The starting design is a 123-residue nanobody set against a DUF3221 domain-containing protein from Paenibacillaceae. All structures here are modelled, and all effects on binding are predicted from them rather than measured.

Target sequence: MYRFLVILILVILLSSCNKTNGEEFTISGKVTAIDAKNHYVYVDNQGPIKYKDYNELEIGQRVTFVLYSKSKDDLWDPKLIKIKSFKSP

Starting nanobody: QVQLQESGGGLVQAGGSLRLSCTASGRTISDYTVGWFRQAPGKEREFVATVSRSGGSTDYADSVKGRFTISRDNAKNTVYLQMNSLKPEDTAVYYCAAIDFSGGSRREAKFYWGQGTQVTVSS

A model of the two together, with the target as the first chain:
Amino acid sequence: MYRFLVILILVILLSSCNKTNGEEFTISGKVTAIDAKNHYVYVDNQGPIKYKDYNELEIGQRVTFVLYSKSKDDLWDPKLIKIKSFKSP
Amino acid sequence: QVQLQESGGGLVQAGGSLRLSCTASGRTISDYTVGWFRQAPGKEREFVATVSRSGGSTDYADSVKGRFTISRDNAKNTVYLQMNSLKPEDTAVYYCAAIDFSGGSRREAKFYWGQGTQVTVSS
Repeated sequence: MYRFLVILILVILLSSCNKTNGEEFTISGKVTAIDAKNHYVYVDNQGPIKYKDYNELEIGQRVTFVLYSKSKDDLWDPKLIKIKSFKSP
Repeated sequence: QVQLQESGGGLVQAGGSLRLSCTASGRTISDYTVGWFRQAPGKEREFVATVSRSGGSTDYADSVKGRFTISRDNAKNTVYLQMNSLKPEDTAVYYCAAIDFSGGSRREAKFYWGQGTQVTVSS
């Protein structure tokens, strides 16, 4: 019983240290900047978000991105931030 | 709420160096991914560099790779941007951001911005 509890606690701690990708998260707000060279979009000055349809957006447009990161270490890397969905009212 | 204050900006000649600091208060910087951004007059704010919470991963805009280095000192609650081989085109207000986008499914990500520090590179 006691040894099992110690092993279980150790496994939980190791699992927490081995988290490699962030879960889904959102950014909502107004488009504040578009970098056409890099295909980056900024929403309320947040980003960059690499978006293939950047040229269909306008400054001031209200948008919601659902994103996830493929980074192993919670880095905000626009090459690794991926779009799951996009919505504009 | 985390509050950020940039410092270390100033006037420097081309080829020179500056080190910017971004010091957090209200919360520990260790809970955040951090990014440096810059905005020149009449231009859009642009990404410069980012560092993971642990400091183990970094990334840079192509325009600054090899010249700029981001680092963090969580014990001093501070993130740094070492800027070497400065060029006139690096002239901008530099902002740090604490970035909260981990810790839960479908959580809204949040950038917390500093006030900015001016960097001016003369030829």

Numbering runs sequentially along each chain, not by an antibody scheme. The nanobody's CDR3 forms backbone hydrogen bonds with the target's Glu24 and Thr26, and sets Ile99, Phe101 and Phe111 against the target's Trp76. CDR1 and CDR2 meet the target loop from Asp73 to Lys79, while the framework leans on the target's Tyr42 and the loop from Asn45 to Pro48. Each mutant is built on, and compared with, the best design so far.

Problem: Rate T58W with E108Q: are they predicted to help, hurt or be neutral?

Solution: They hurt. Binder position 58 only grazes the target's Leu75, as threonine or tryptophan. Gln108 gains a hydrogen bond to the backbone of target Ser28, so the contacts leave the decline unexplained.

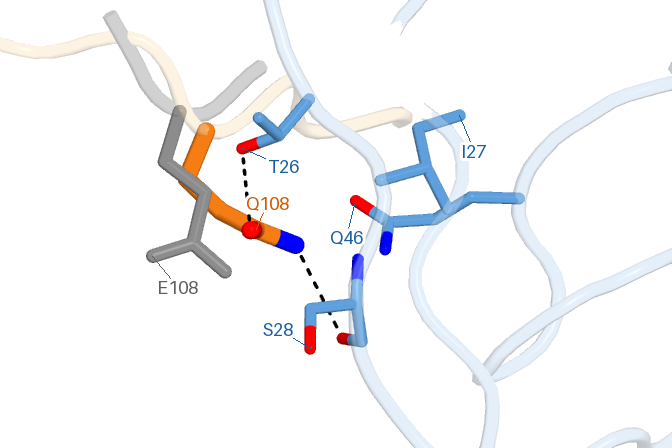
E108Q near target Thr26, Ile27 and Ser28, with the old side chain gray, the new one orange and target residues blue. Dashes in these pictures mark polar contacts in a single prediction; the discussion ignores those that don't recur across predictions.

Problem: Does the I99V, R106N mutant gain or lose predicted affinity?

Solution: It loses affinity. The binder's shorter Val99 hardly reaches target Trp76. Asn106 gives up arginine's salt bridge and backbone bond to target Glu24, along with its contact with Val66. Either loss could be responsible.

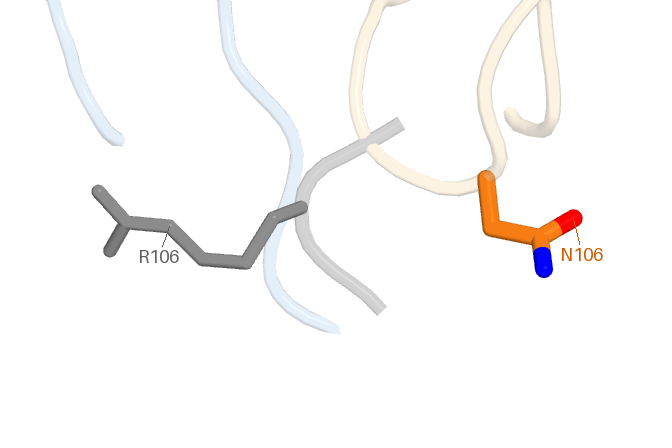
R106N, with the old binder laid onto the new pose.

Problem: Do S52P and F101P favour or disfavour binding in the model?

Solution: They strongly disfavour it, and no reliable binding arrangement emerges. The binder's Ser52 normally lies against target Asp73 and Leu75, and its Phe101 against Phe25, Asp74 and Trp76. Prolines may distort both loops, besides removing an aromatic ring.

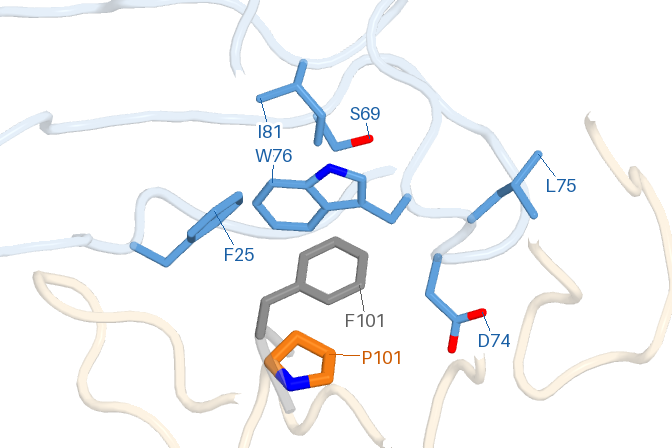
F101P laid onto the earlier pose, near target Phe25, Asp74 and Trp76.

Problem: Do S54A and A109N reduce predicted affinity?

Solution: Yes, sharply. Binder position 54 loses only a faint contact with target Asp73. Ala109, however, touched target Phe25 and Ile27 and bonded to Thr26 through its backbone, whereas Asn109 merely brushes Gln46. The backbone bond from binder Arg106 to target Glu24 also goes, suggesting that CDR3 slips off this strand.

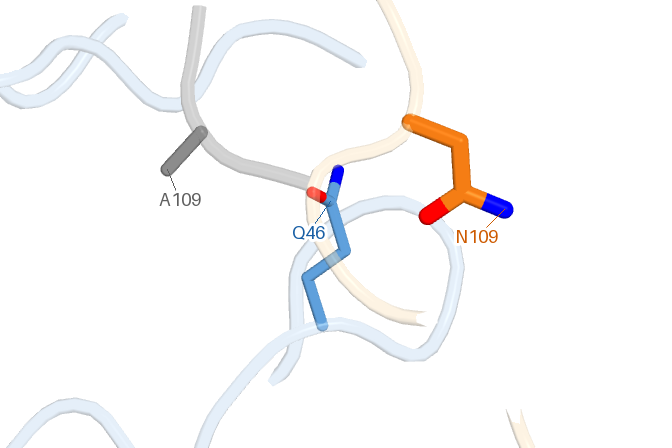
A109N near target Gln46, with the old binder laid onto the new pose.

Problem: Predict the effect of S57T and F101V on complex formation.

Solution: It is predicted to be strongly disfavoured. The binder's Thr57 gains a hydrogen bond to target Asp73, but Val101, while still touching Asp74 and Trp76, no longer reaches Phe25. A ring may be needed to span that gap.

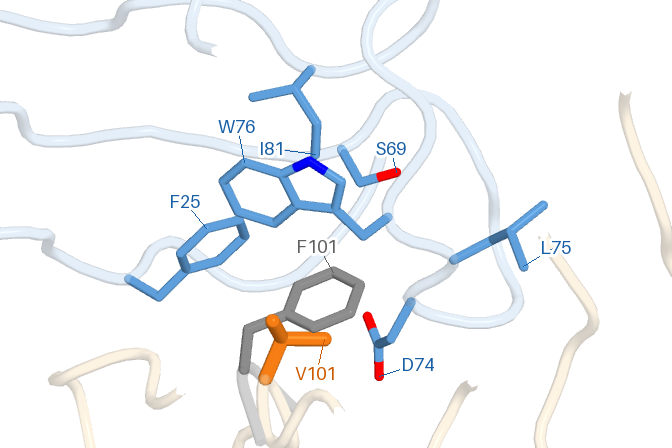
F101V among target Phe25, Asp74 and Trp76.

Problem: Rate the predicted effect of S52R with F111Y.

Solution: They hurt badly, leaving the model unsure how the proteins meet. Arginine may crowd the binder against target Asp73 and Leu75. Tyrosine adds a hydroxyl where binder Phe111 fitted against target Gln46, Gly47 and Trp76.

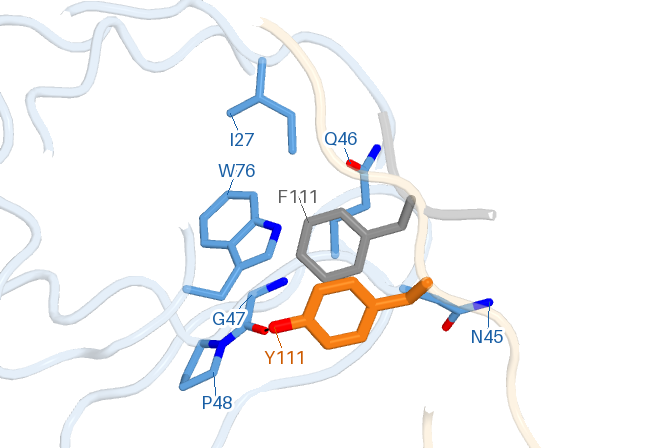
F111Y near target Gln46, Gly47 and Trp76.

Problem: Does the S105R, F111D mutant gain or lose modelled affinity?

Solution: It loses a great deal, and no dependable complex forms. The binder's Ser105 only skimmed target Glu23 and Glu24. The likelier cause is Asp111, which replaces a ring beside target Trp76 with a small, charged group that is costly to bury.

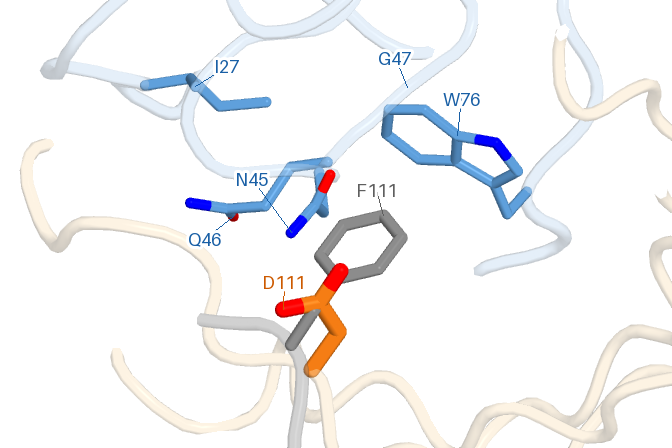
F111D near target Gln46, Gly47 and Trp76.

Problem: Are D59N and I99M expected to favour or disfavour binding?

Solution: They strongly favour it, and both are carried forward. The binder's Asp59 formed a salt bridge with target Lys79 but sat close to the like-charged Asp77. Neutral Asn59 can rest against Asp77 without repulsion. Met99 keeps the contact with target Trp76, and binder Thr50 gains a hydrogen bond to that residue's backbone. The gain cannot be assigned to either substitution alone.

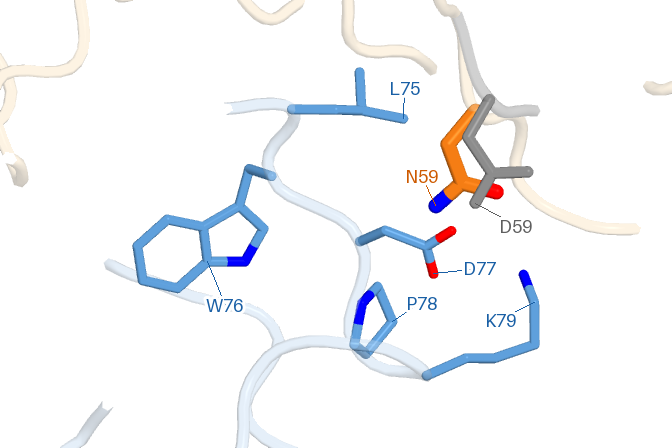
D59N beside target Asp77 and Lys79.

Problem: Do M99I and R106K reduce the expected affinity?

Solution: No, it seems steady, and the best design so far stands. The binder's Ile99 meets target Trp76 as methionine does. Lys106 loses the salt bridge to target Glu24, which therefore looks dispensable here.

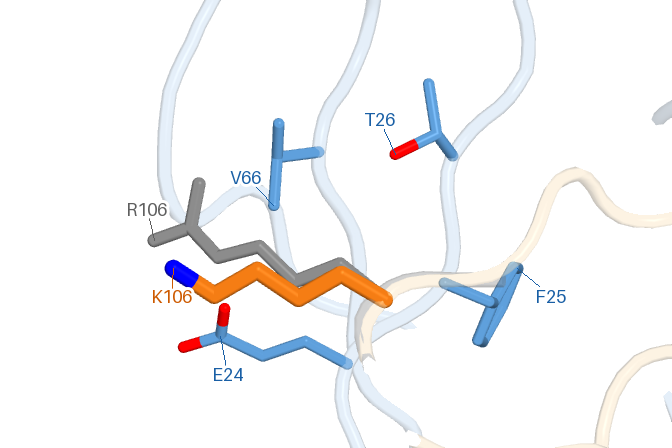
R106K near target Glu24, Phe25 and Thr26.

Problem: Predict how R106Y and F111D affect complex formation.

Solution: It is predicted to be heavily disfavoured, with no trustworthy placement of the binder. Tyr106 cannot form a salt bridge with target Glu24, but that loss was just tolerated. Suspicion again falls on removing the binder's Phe111 from target Gln46 and Trp76.

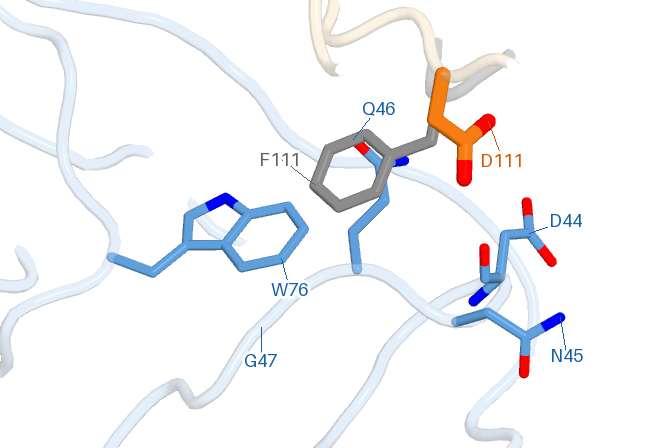
F111D near target Asn45, Gln46 and Trp76.

Problem: Do S52K and T58Y help, hurt or leave predicted binding unchanged?

Solution: They hurt severely, and the model finds no convincing fit. Binder Thr58 was peripheral, while Ser52 sat directly against target Asp73 and Leu75. Lysine might seem a good partner for aspartate, but there may be no room for it.

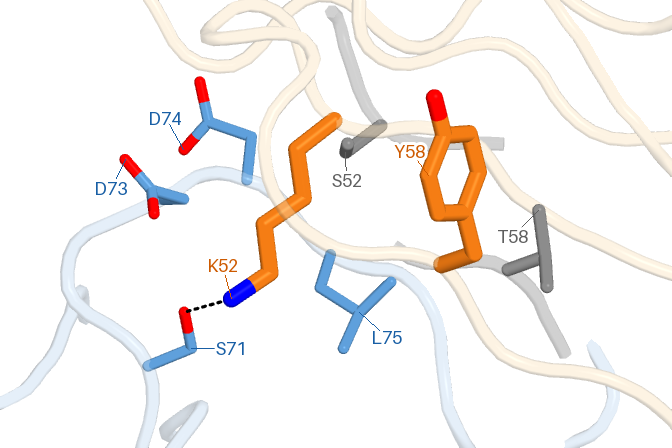
S52K and T58Y near target Asp73, Asp74 and Leu75.

Problem: Does the R53K, E108G mutant gain or lose computed affinity?

Solution: Neither; affinity is about conserved. The binder's Lys53 drops the salt bridge to target Asp74 but keeps its backbone hydrogen bond and close contact there. Position 108 had little hold on the target to lose.

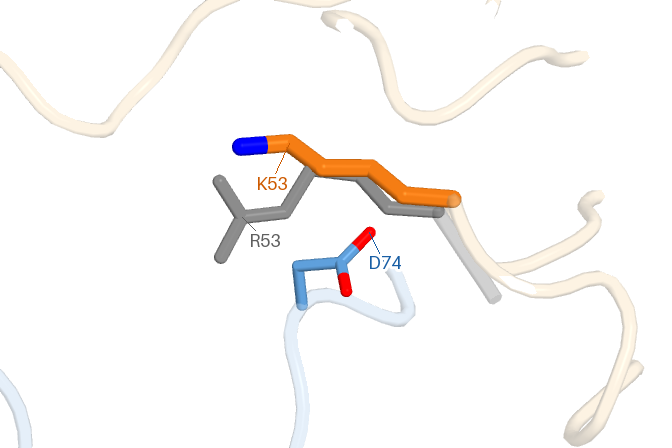
R53K beside target Asp74.

Problem: Do S52N and F111Y favour or disfavour modelled binding?

Solution: They disfavour it greatly. The binder's Asn52 touches target Asp73 but loses Leu75. Tyr111 still meets target Gln46 and Trp76 and adds Ile27, but loses the backbone bond to Gln46. Both F111Y mutants also enlarge position 52, so tyrosine's own effect is unresolved.

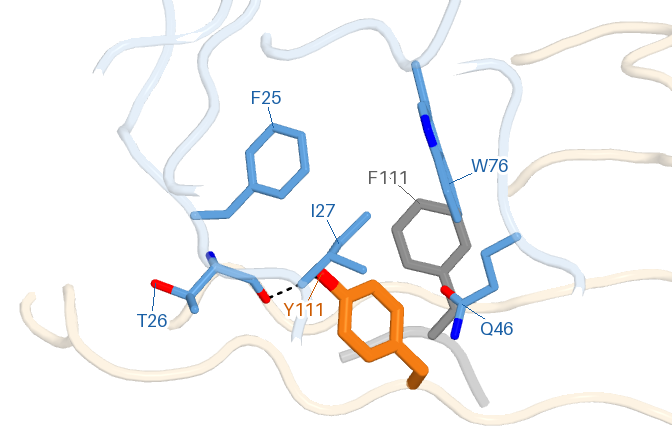
F111Y near target Ile27, Gln46 and Trp76, with the old binder laid onto the new pose.

Problem: Do T33G and S52G lower predicted affinity?

Solution: No, it rises, and this mutant becomes the best design so far. The binder gives up Thr33's hydrogen bonds to target Asp74, and both glycines make only light contact. But binder Arg53 gains hydrogen bonds to target Lys72 and Asp73, all involving backbone atoms. Removing the side chains probably lets the two loops settle closer together.

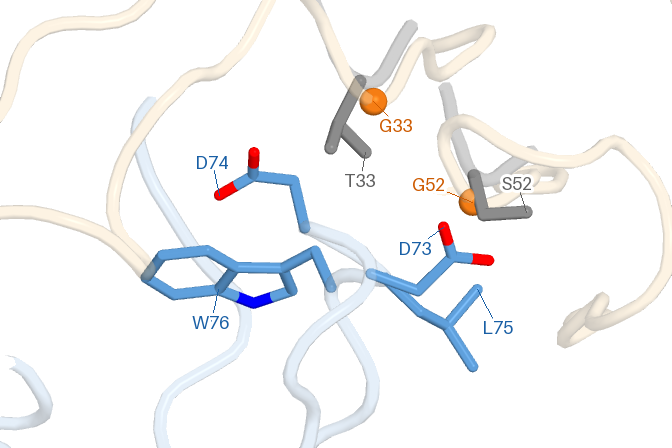
S52G and T33G near target Asp73, Asp74 and Leu75.

Problem: Predict the outcome of N59D and A109Y for complex formation.

Solution: It is predicted to be largely unaffected. The binder's Asp59 restores both the salt bridge to target Lys79 and the repulsion from Asp77. Tyr109 keeps alanine's contact with target Phe25 and backbone bond to Thr26. Aspartate at 59 is thus tolerable in this setting, a caution against crediting the earlier gain wholly to its removal.

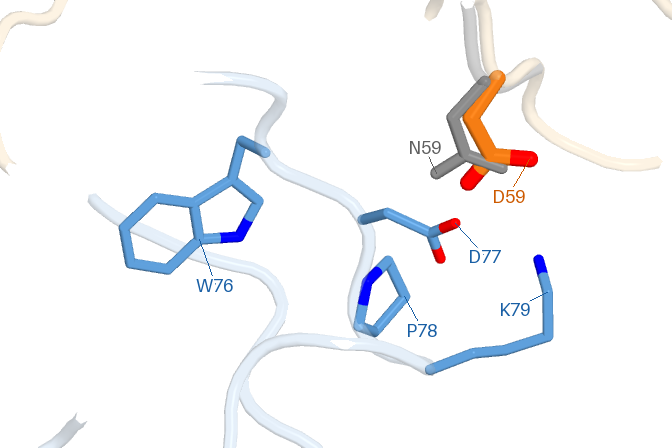
N59D beside target Asp77 and Lys79.

Problem: Rate S105T with A109R for predicted binding.

Solution: They are about neutral. The binder's Thr105 adds a backbone bond to target Gly22, and Arg109 preserves the contacts with Phe25 and Thr26. Position 109 seems to accept large side chains provided its backbone stays paired, which it did not in the asparagine mutant.

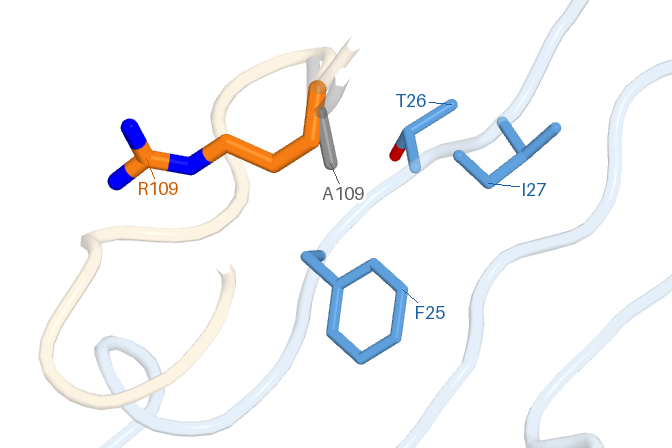
A109R beside target Phe25, Thr26 and Ile27.

Problem: Is the R53K, R106Q mutant predicted to gain or lose affinity?

Solution: Neither, it seems. The binder's Lys53 loses the bond to target Lys72 but retains those to Asp73 and the salt bridge to Asp74. Gln106 hydrogen-bonds to target Glu24, again suggesting that charge is optional there.

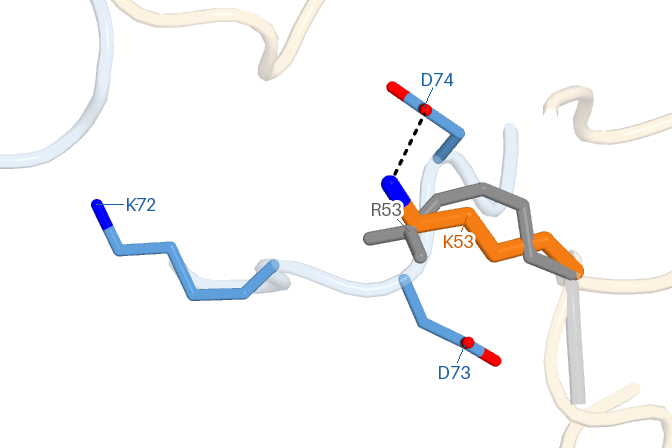
R53K near target Lys72, Asp73 and Asp74.

Problem: Do S57N and G104Y favour or disfavour binding in the prediction?

Solution: Neither, to any clear degree. The binder's Asn57 adds a hydrogen bond to target Asp73 without evident benefit. Tyr104 only skims target Gly22, so its ring finds little to cover.

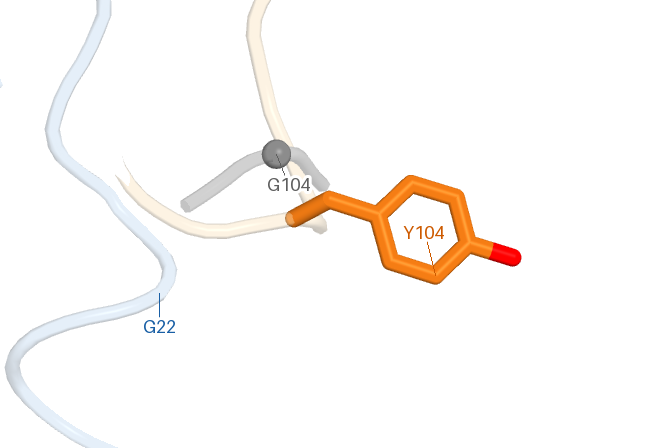
G104Y near target Gly22.

The best design overall carries T33G, S52G, D59N and I99M. It is predicted to bind far better than the starting nanobody, with a confidently modelled interface.

Final sequence: QVQLQESGGGLVQAGGSLRLSCTASGRTISDYGVGWFRQAPGKEREFVATVGRSGGSTNYADSVKGRFTISRDNAKNTVYLQMNSLKPEDTAVYYCAAMDFSGGSRREAKFYWGQGTQVTVSS

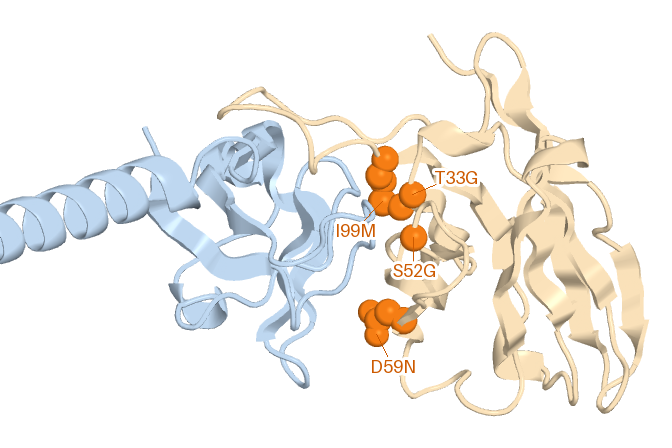
The final complex, with the target pale blue, the binder pale orange and side chains that differ from the start as orange spheres.

Because substitutions came in pairs, single-position preferences are inferences. The predictions favour hydrophobic cover for the target's Trp76: phenylalanine at binder positions 101 and 111, which also reach target Phe25 and Gln46 respectively, and methionine or isoleucine at 99. They favour keeping the CDR3 backbone paired with target Thr26, while allowing some side-chain variety at binder positions 106 and 109.

Against the target's Asp73 and Asp74, they favour glycine at binder positions 33 and 52, with arginine or lysine at 53. Asparagine at 59 suits the target's mixed charges at Asp77 and Lys79, though aspartate can be tolerated. Binder Phe47 and Trp113 remain against target Tyr42 and Asn45, but were never varied. The changes to avoid, by these predictions, are anything larger than serine at binder position 52, loss of the ring at 101 or 111, and anything that pulls CDR3 off the target's strand.